# Nanobody mutations at the surface of a Providencia DUF6953 protein

Target, a DUF6953 family protein from Providencia or one domain of it: MSIEVTEKYVALWLYNEVINTPFLYRDNAVKHIRALFGDDFIYTTKSGKLGISLKVMNEFRKINQRGIKWDHRKQGWKIS

Starting nanobody (VHH): QVQLVESGGGLVQPGGSLRLSCAASGFTISKALMSWVRQAPGEGFEWVSSIFSNGITADGDSAKGRFTTSRDDAKNTLYLQMSNLQPEDTGVYYCATLRPSPSRLILLSWGQGTQVTVSS

The two are predicted to dock like this:
Amino acid sequence: MSIEVTEKYVALWLYNEVINTPFLYRDNAVKHIRALFGDDFIYTTKSGKLGISLKVMNEFRKINQRGIKWDHRKQGWKIS
Amino acid sequence: QVQLVESGGGLVQPGGSLRLSCAASGFTISKALMSWVRQAPGEGFEWVSSIFSNGITADGDSAKGRFTTSRDDAKNTLYLQMSNLQPEDTGVYYCATLRPSPSRLILLSWGQGTQVTVSS
Repeated sequence: MSIEVTEKYVALWLYNEVINTPFLYRDNAVKHIRALFGDDFIYTTKSGKLGISLKVMNEFRKINQRGIKWDHRKQGWKIS
Repeated sequence: QVQLVESGGGLVQPGGSLRLSCAASGFTISKALMSWVRQAPGEGFEWVSSIFSNGITADGDSAKGRFTTSRDDAKNTLYLQMSNLQPEDTGVYYCATLRPSPSRLILLSWGQGTQVTVSS
């Protein structure tokens, strides 16, 4: 039994990883998203760096952000 | 052994409400990402909502604003409060844990489901 993967679910998965990891680097999250869900949820920058798609990030931002923080210097999420 | 048992479904008129329950055994639901999924007649499965270990919920598009997911950790039981039900909400509702795979979410653990029928 299976369900089609959506941006909402990938965002939910990302949120679950953030709350269960002391610090989650975005670059590691990108690699896991590609491996688990495929290329439809990532994008490539002009410099060739991988990122999380805007649709996934828009859904992620809709989930409650209290208790987590973005660390700009390390480029990742931490529990606060 | 993991077991999930859904209950609380039934026949309601459009606009009505139902509260679904999912009794879990063999694991602690407060430590898992628990989900509600549903299957309409002749259709595939649809993600309805999930609750994270920290108690925060996320809803699918069809459930937004009408359904509330909660859990009772002492009873190891998951709930789905449904309001303003419409005929398109008709289907079998399952509580589940999900495993991601490329392009698909695999239902890893689920119960027998509970039927919700919305009809005038």

The target site comprises helical residues K8, Y9, L12, Y15, N16, I19, L36 and F37, with loop residues M1 to T6, G38 and I63. Numbering is sequential along each chain and follows no antibody scheme. All structures and binding outcomes here are computed, not measured. Each variant is made from, and compared with, the best design so far, called the template. Mutations are always in the binder.

## Positions across the three CDRs

L33I moves a side-chain branch closer to the backbone in CDR1. The starting nanobody cannot be placed reliably on the target, so none of its residues has assignable contacts. Predicted binding is reduced. The variant's placement is also uncertain, leaving the cause unknown.

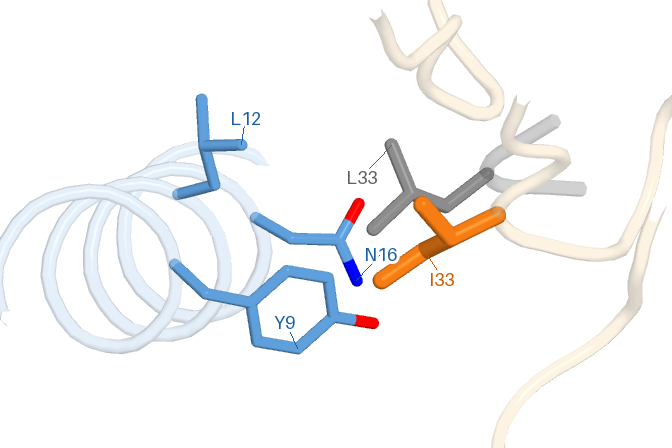
L33I near target Y9, L12 and N16, with the old side chain gray, the new one orange and target residues blue. Here and below, any dashes link polar atoms that lie close in one sampled model; only those that persist from model to model count as bonds in the text.

P100V replaces a rigid CDR3 proline with a branched hydrophobic residue. Predicted binding is essentially unchanged, and no dependable pose emerges.

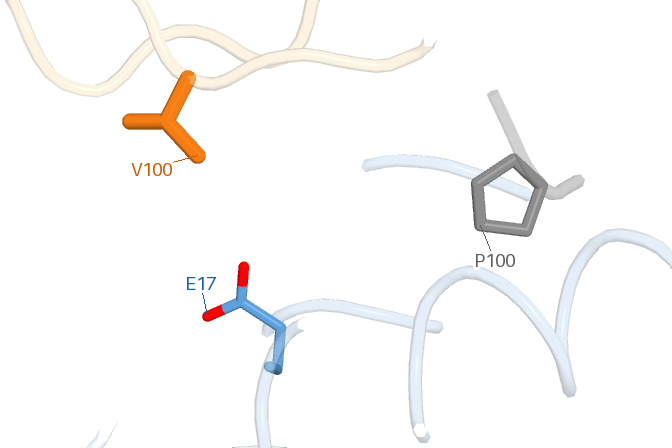
P100V near target E17, with the old binder overlaid on the new pose.

S101A removes the hydroxyl from the next residue. This reduces predicted binding, with no reliable complex to show why.

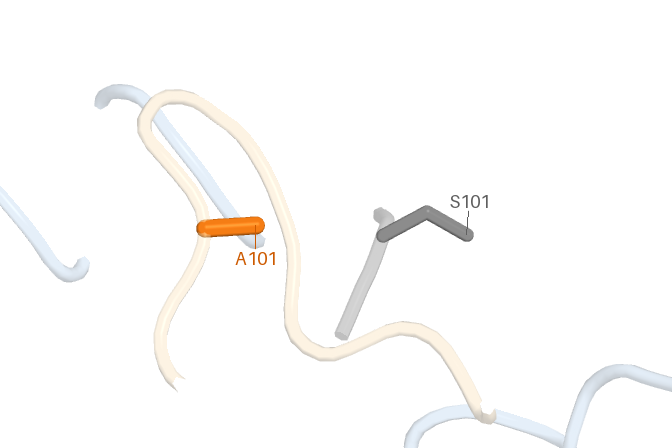
S101A, with the old binder overlaid on the new pose and no target residue close enough to draw.

L105H puts a polar ring in place of a CDR3 leucine. Predicted binding stays about the same, and the orientation remains unresolved.

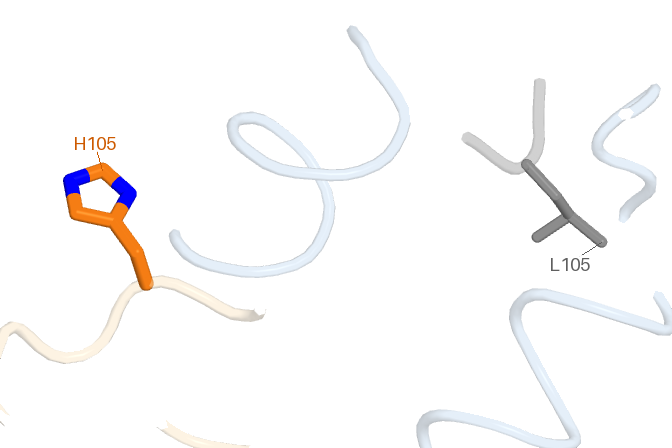
L105H, with the old binder overlaid on the new pose and no target residue within drawing range.

F52Y adds a hydroxyl to an aromatic ring in CDR2. Predicted binding is reduced, again without a trustworthy pose.

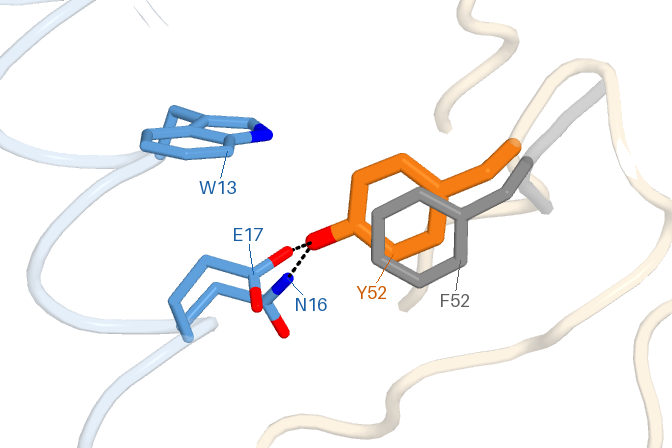
F52Y near target W13, N16 and E17, with the old binder overlaid on the new pose.

L98M introduces a more flexible side chain at the base of CDR3. The result is reduced predicted binding and no contacts firm enough to interpret. The starting sequence is still the template.

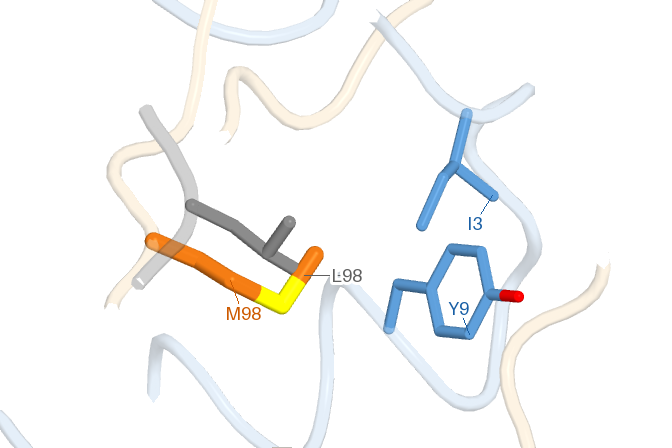
L98M near target I3 and Y9.

## CDR2 position 52 and the CDR3 loop

F52L exchanges the CDR2 ring, which has no defined partners, for a smaller aliphatic group. Predicted binding is improved, and the variant becomes the template. The nanobody now adopts a credible pose, with its L52 against target L12, Y15 and N16. Leucine probably fits this helical face more easily than phenylalanine or tyrosine while still covering its nonpolar surface.

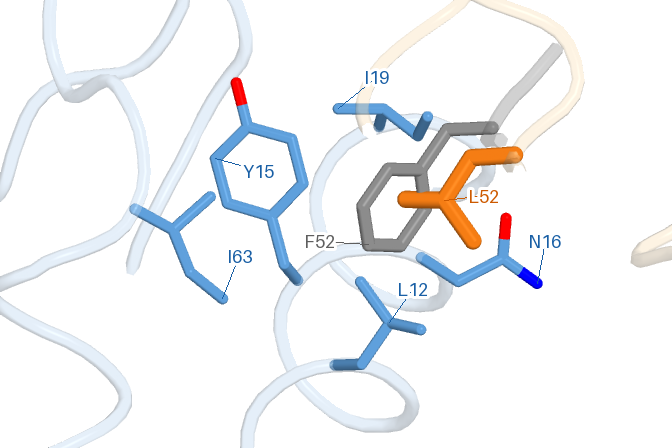
F52L beside target L12, Y15, N16, I19 and I63.

S101N enlarges a serine that only grazes target V5, L36 and F37. Predicted binding is reduced. The asparagine finds no stable partner, and the pose shifts. Binder L33 and W47 gain packing against target W13 and L12, respectively, and the binder S53 backbone forms a hydrogen bond to target N16. However, binder D61 loses its salt bridge to target K8, while target F37 loses both packing from binder P100 and a backbone hydrogen bond with binder S103. Since alanine also fared poorly, serine may help shape the loop through both its size and its hydroxyl.

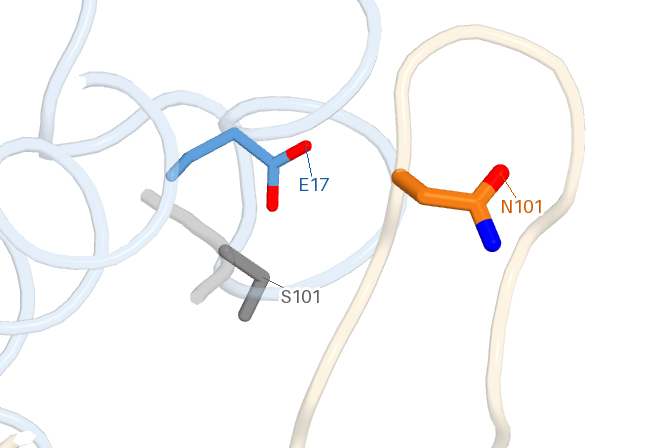
S101N near target E17, with the old binder overlaid on the new pose.

L107P alters a CDR3 leucine that lies against target M1 and I3 and shares a backbone hydrogen bond with M1. The mutation improves predicted binding and is kept. Proline retains the packing, but the hydrogen bond disappears, as does a contact between binder L98 and target Y9. The contacts therefore do not explain the gain; proline may stiffen the loop in a suitable shape.

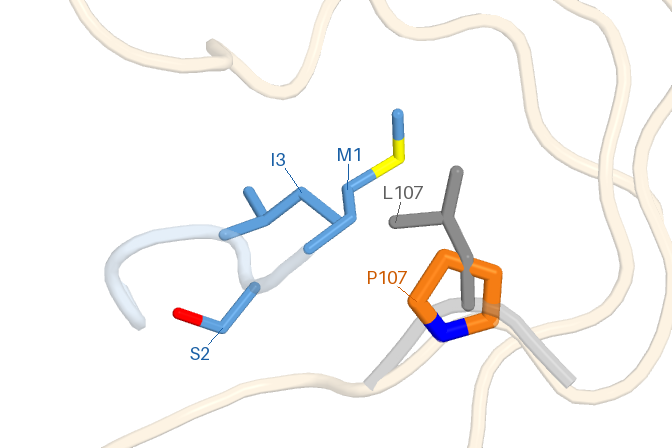
L107P beside target M1, S2 and I3.

## Positions 33, 56, 58 and 101

I56L+S101K changes a CDR2 isoleucine resting on target Y15 and N64, and the serine that now just brushes target L36. Predicted binding is reduced. Binder L56 keeps only Y15, binder K101 makes the same marginal contact as serine, and binder L98 regains target Y9. The loss is consistent with a preference for serine at 101, although the two mutations cannot be separated.

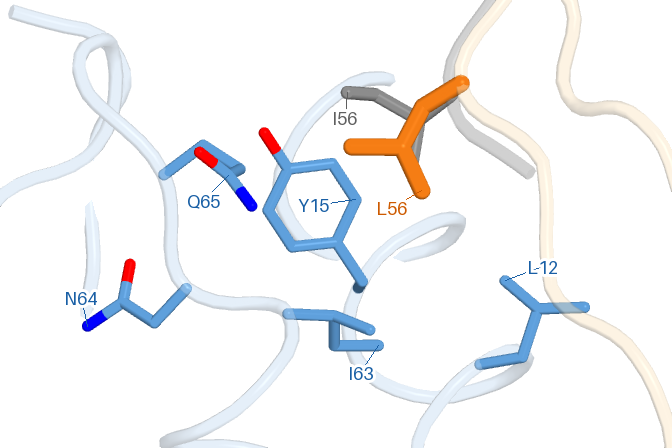
The I56L mutation of I56L+S101K, near target L12, Y15, I63 and N64.

L33E+I56V replaces the CDR1 leucine, which touches target N16, and shortens the isoleucine on target Y15 and N64. Predicted binding is greatly improved, and both mutations enter the template. Binder E33 packs against target Y9 and forms a hydrogen bond to it. Binder V56 keeps Y15 but not N64, and binder L52 loses a contact it had with target I19. A carboxylate is a good acceptor for a tyrosine hydroxyl, so the new bond is a plausible source of the gain. Neither mutation is tested alone, however, and valine may contribute.

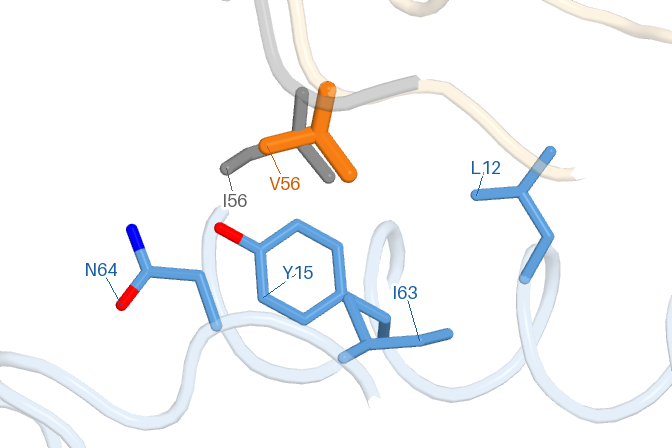
The I56V mutation of L33E+I56V, near target L12, Y15, I63 and N64.

E33V+A58M replaces that glutamate on target Y9, together with a CDR2 alanine lying against target L12. Predicted binding is sharply reduced, and the complex is no longer reliably modelled. Valine cannot make the side-chain hydrogen bond, and methionine may be too large for the space beside L12. Either or both could be responsible.

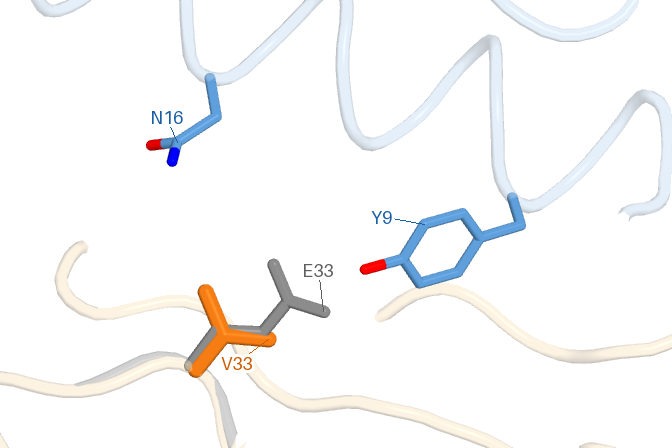
The E33V mutation of E33V+A58M, near target Y9 and N16, with the variant overlaid on the template's pose.

## The CDR3 turn and the region around position 52

P102N replaces a CDR3 proline in faint contact with target L36. Predicted binding is improved, and the mutation is carried forward. The asparagine has no persistent target contact, but neighbouring binder S103 gains a backbone hydrogen bond with target L36 and packs against target F37. The benefit appears indirect: removing the proline ring may let the turn settle against the target.

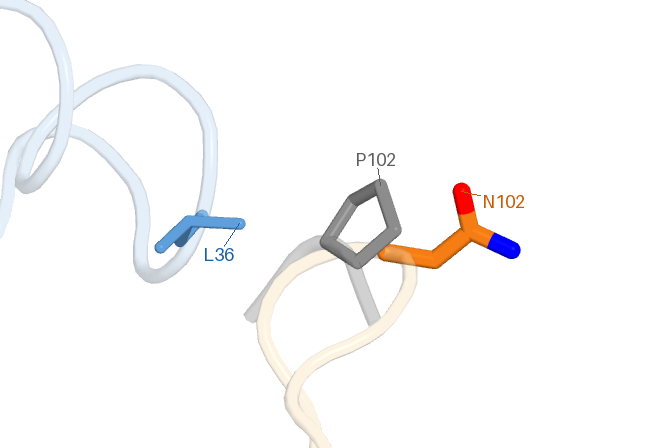
P102N beside target L36.

L52T puts a shorter, partly polar residue in place of the leucine spanning target L12, Y15 and N16. This reduces predicted binding. Threonine still reaches L12 and Y15 but not N16, suggesting that it covers too little of the helix.

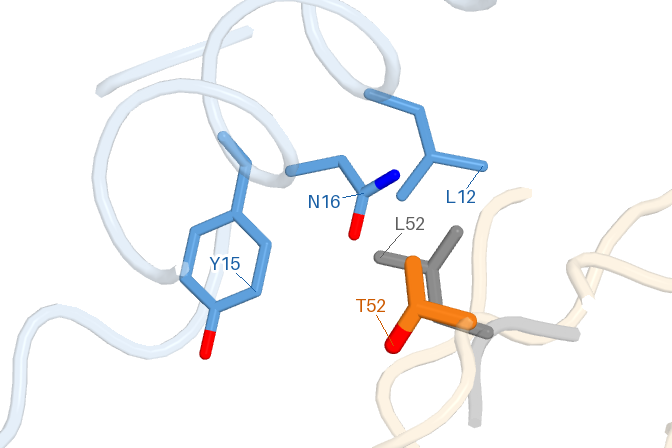
L52T beside target L12, Y15 and N16.

L52Y+I106F places aromatic rings at the same leucine and at a CDR3 isoleucine that contacts target S2. A large reduction in predicted binding follows, and no convincing pose remains. Crowding at 52 would agree with the earlier aromatic residues there, but the ring at 106 may also interfere.

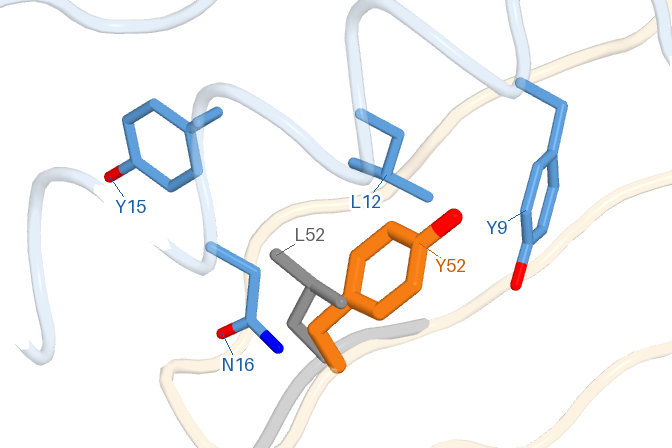
The L52Y mutation of L52Y+I106F, near target Y9, L12, Y15 and N16, with the variant overlaid on the template's pose.

S50P+L52I changes a serine in marginal contact with target Y9 and L12, along with the leucine on target L12, Y15 and N16. Predicted binding is strongly reduced, and the placement becomes uncertain. Proline could distort the strand leading into CDR2, and isoleucine's branch could fit the helix poorly. Their shares of the loss are unknown.

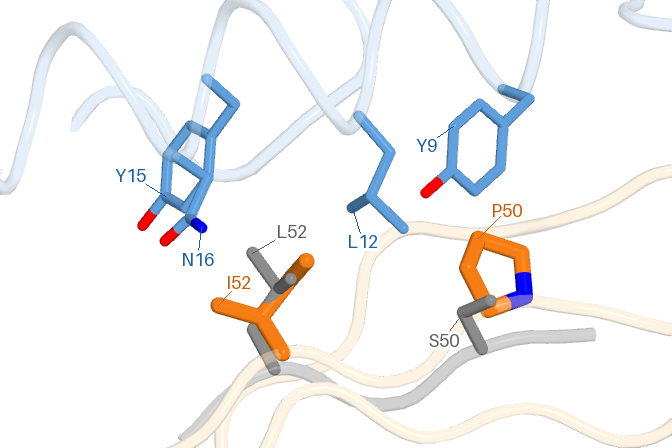
S50P+L52I near target Y9, L12, Y15 and N16, with the variant overlaid on the template's pose.

## The whole interface

The best design is L33E+I56V+F52L+P102N+L107P. Its predicted binding is greatly improved over the start, and its interface is modelled with confidence.

Final sequence: QVQLVESGGGLVQPGGSLRLSCAASGFTISKAEMSWVRQAPGEGFEWVSSILSNGVTADGDSAKGRFTTSRDDAKNTLYLQMSNLQPEDTGVYYCATLRPSNSRLIPLSWGQGTQVTVSS

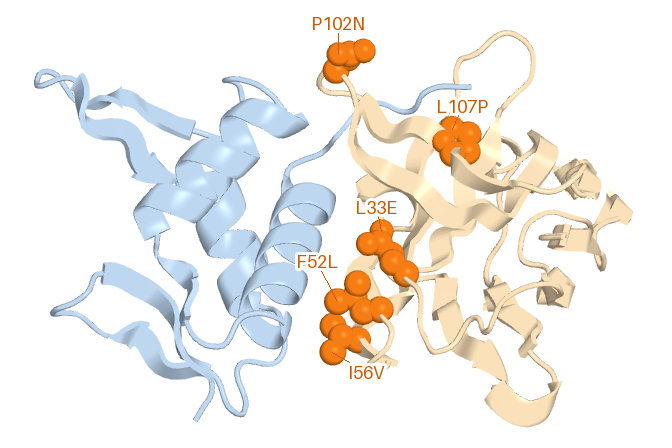
The complete final complex, with the target pale blue, the binder pale orange and side chains that differ from the start as orange spheres.

On the target helix running from K8 to N16, the predictions favor compact nonpolar side chains alongside specific polar partners. Leucine is the best residue tried at binder position 52, covering target L12, Y15 and N16. Binder V56 and A58 flank it on Y15 and L12, respectively, and binder N54 forms a hydrogen bond to Y15. Target Y9 takes a hydrogen bond with binder E33, whose benefit is seen only together with V56. Binder W47 rests on target K8 and Y9, and the acidic binder residues D59 and D61 form salt bridges with K8.

At the target's N terminus, the model favors backbone pairing supported by nonpolar packing. Binder L105 shares a backbone hydrogen bond with target I3 and packs against I3, V5 and Y9, while binder R104 and I106 engage target S2. Binder F45, P107 and W110 surround target M1, and binder V37 meets target I3. Of these, only proline at 107 is shown to improve predicted binding. Target L36 and F37 are held by binder P100 and S103, with serine preferred at 101 and asparagine preferred over proline at 102.

The predictions argue against aromatic or short polar residues at binder position 52 and against the tested replacements of S101. They also disfavor E33V+A58M, L52Y+I106F and S50P+L52I, although in each pair the individual contributions remain unresolved.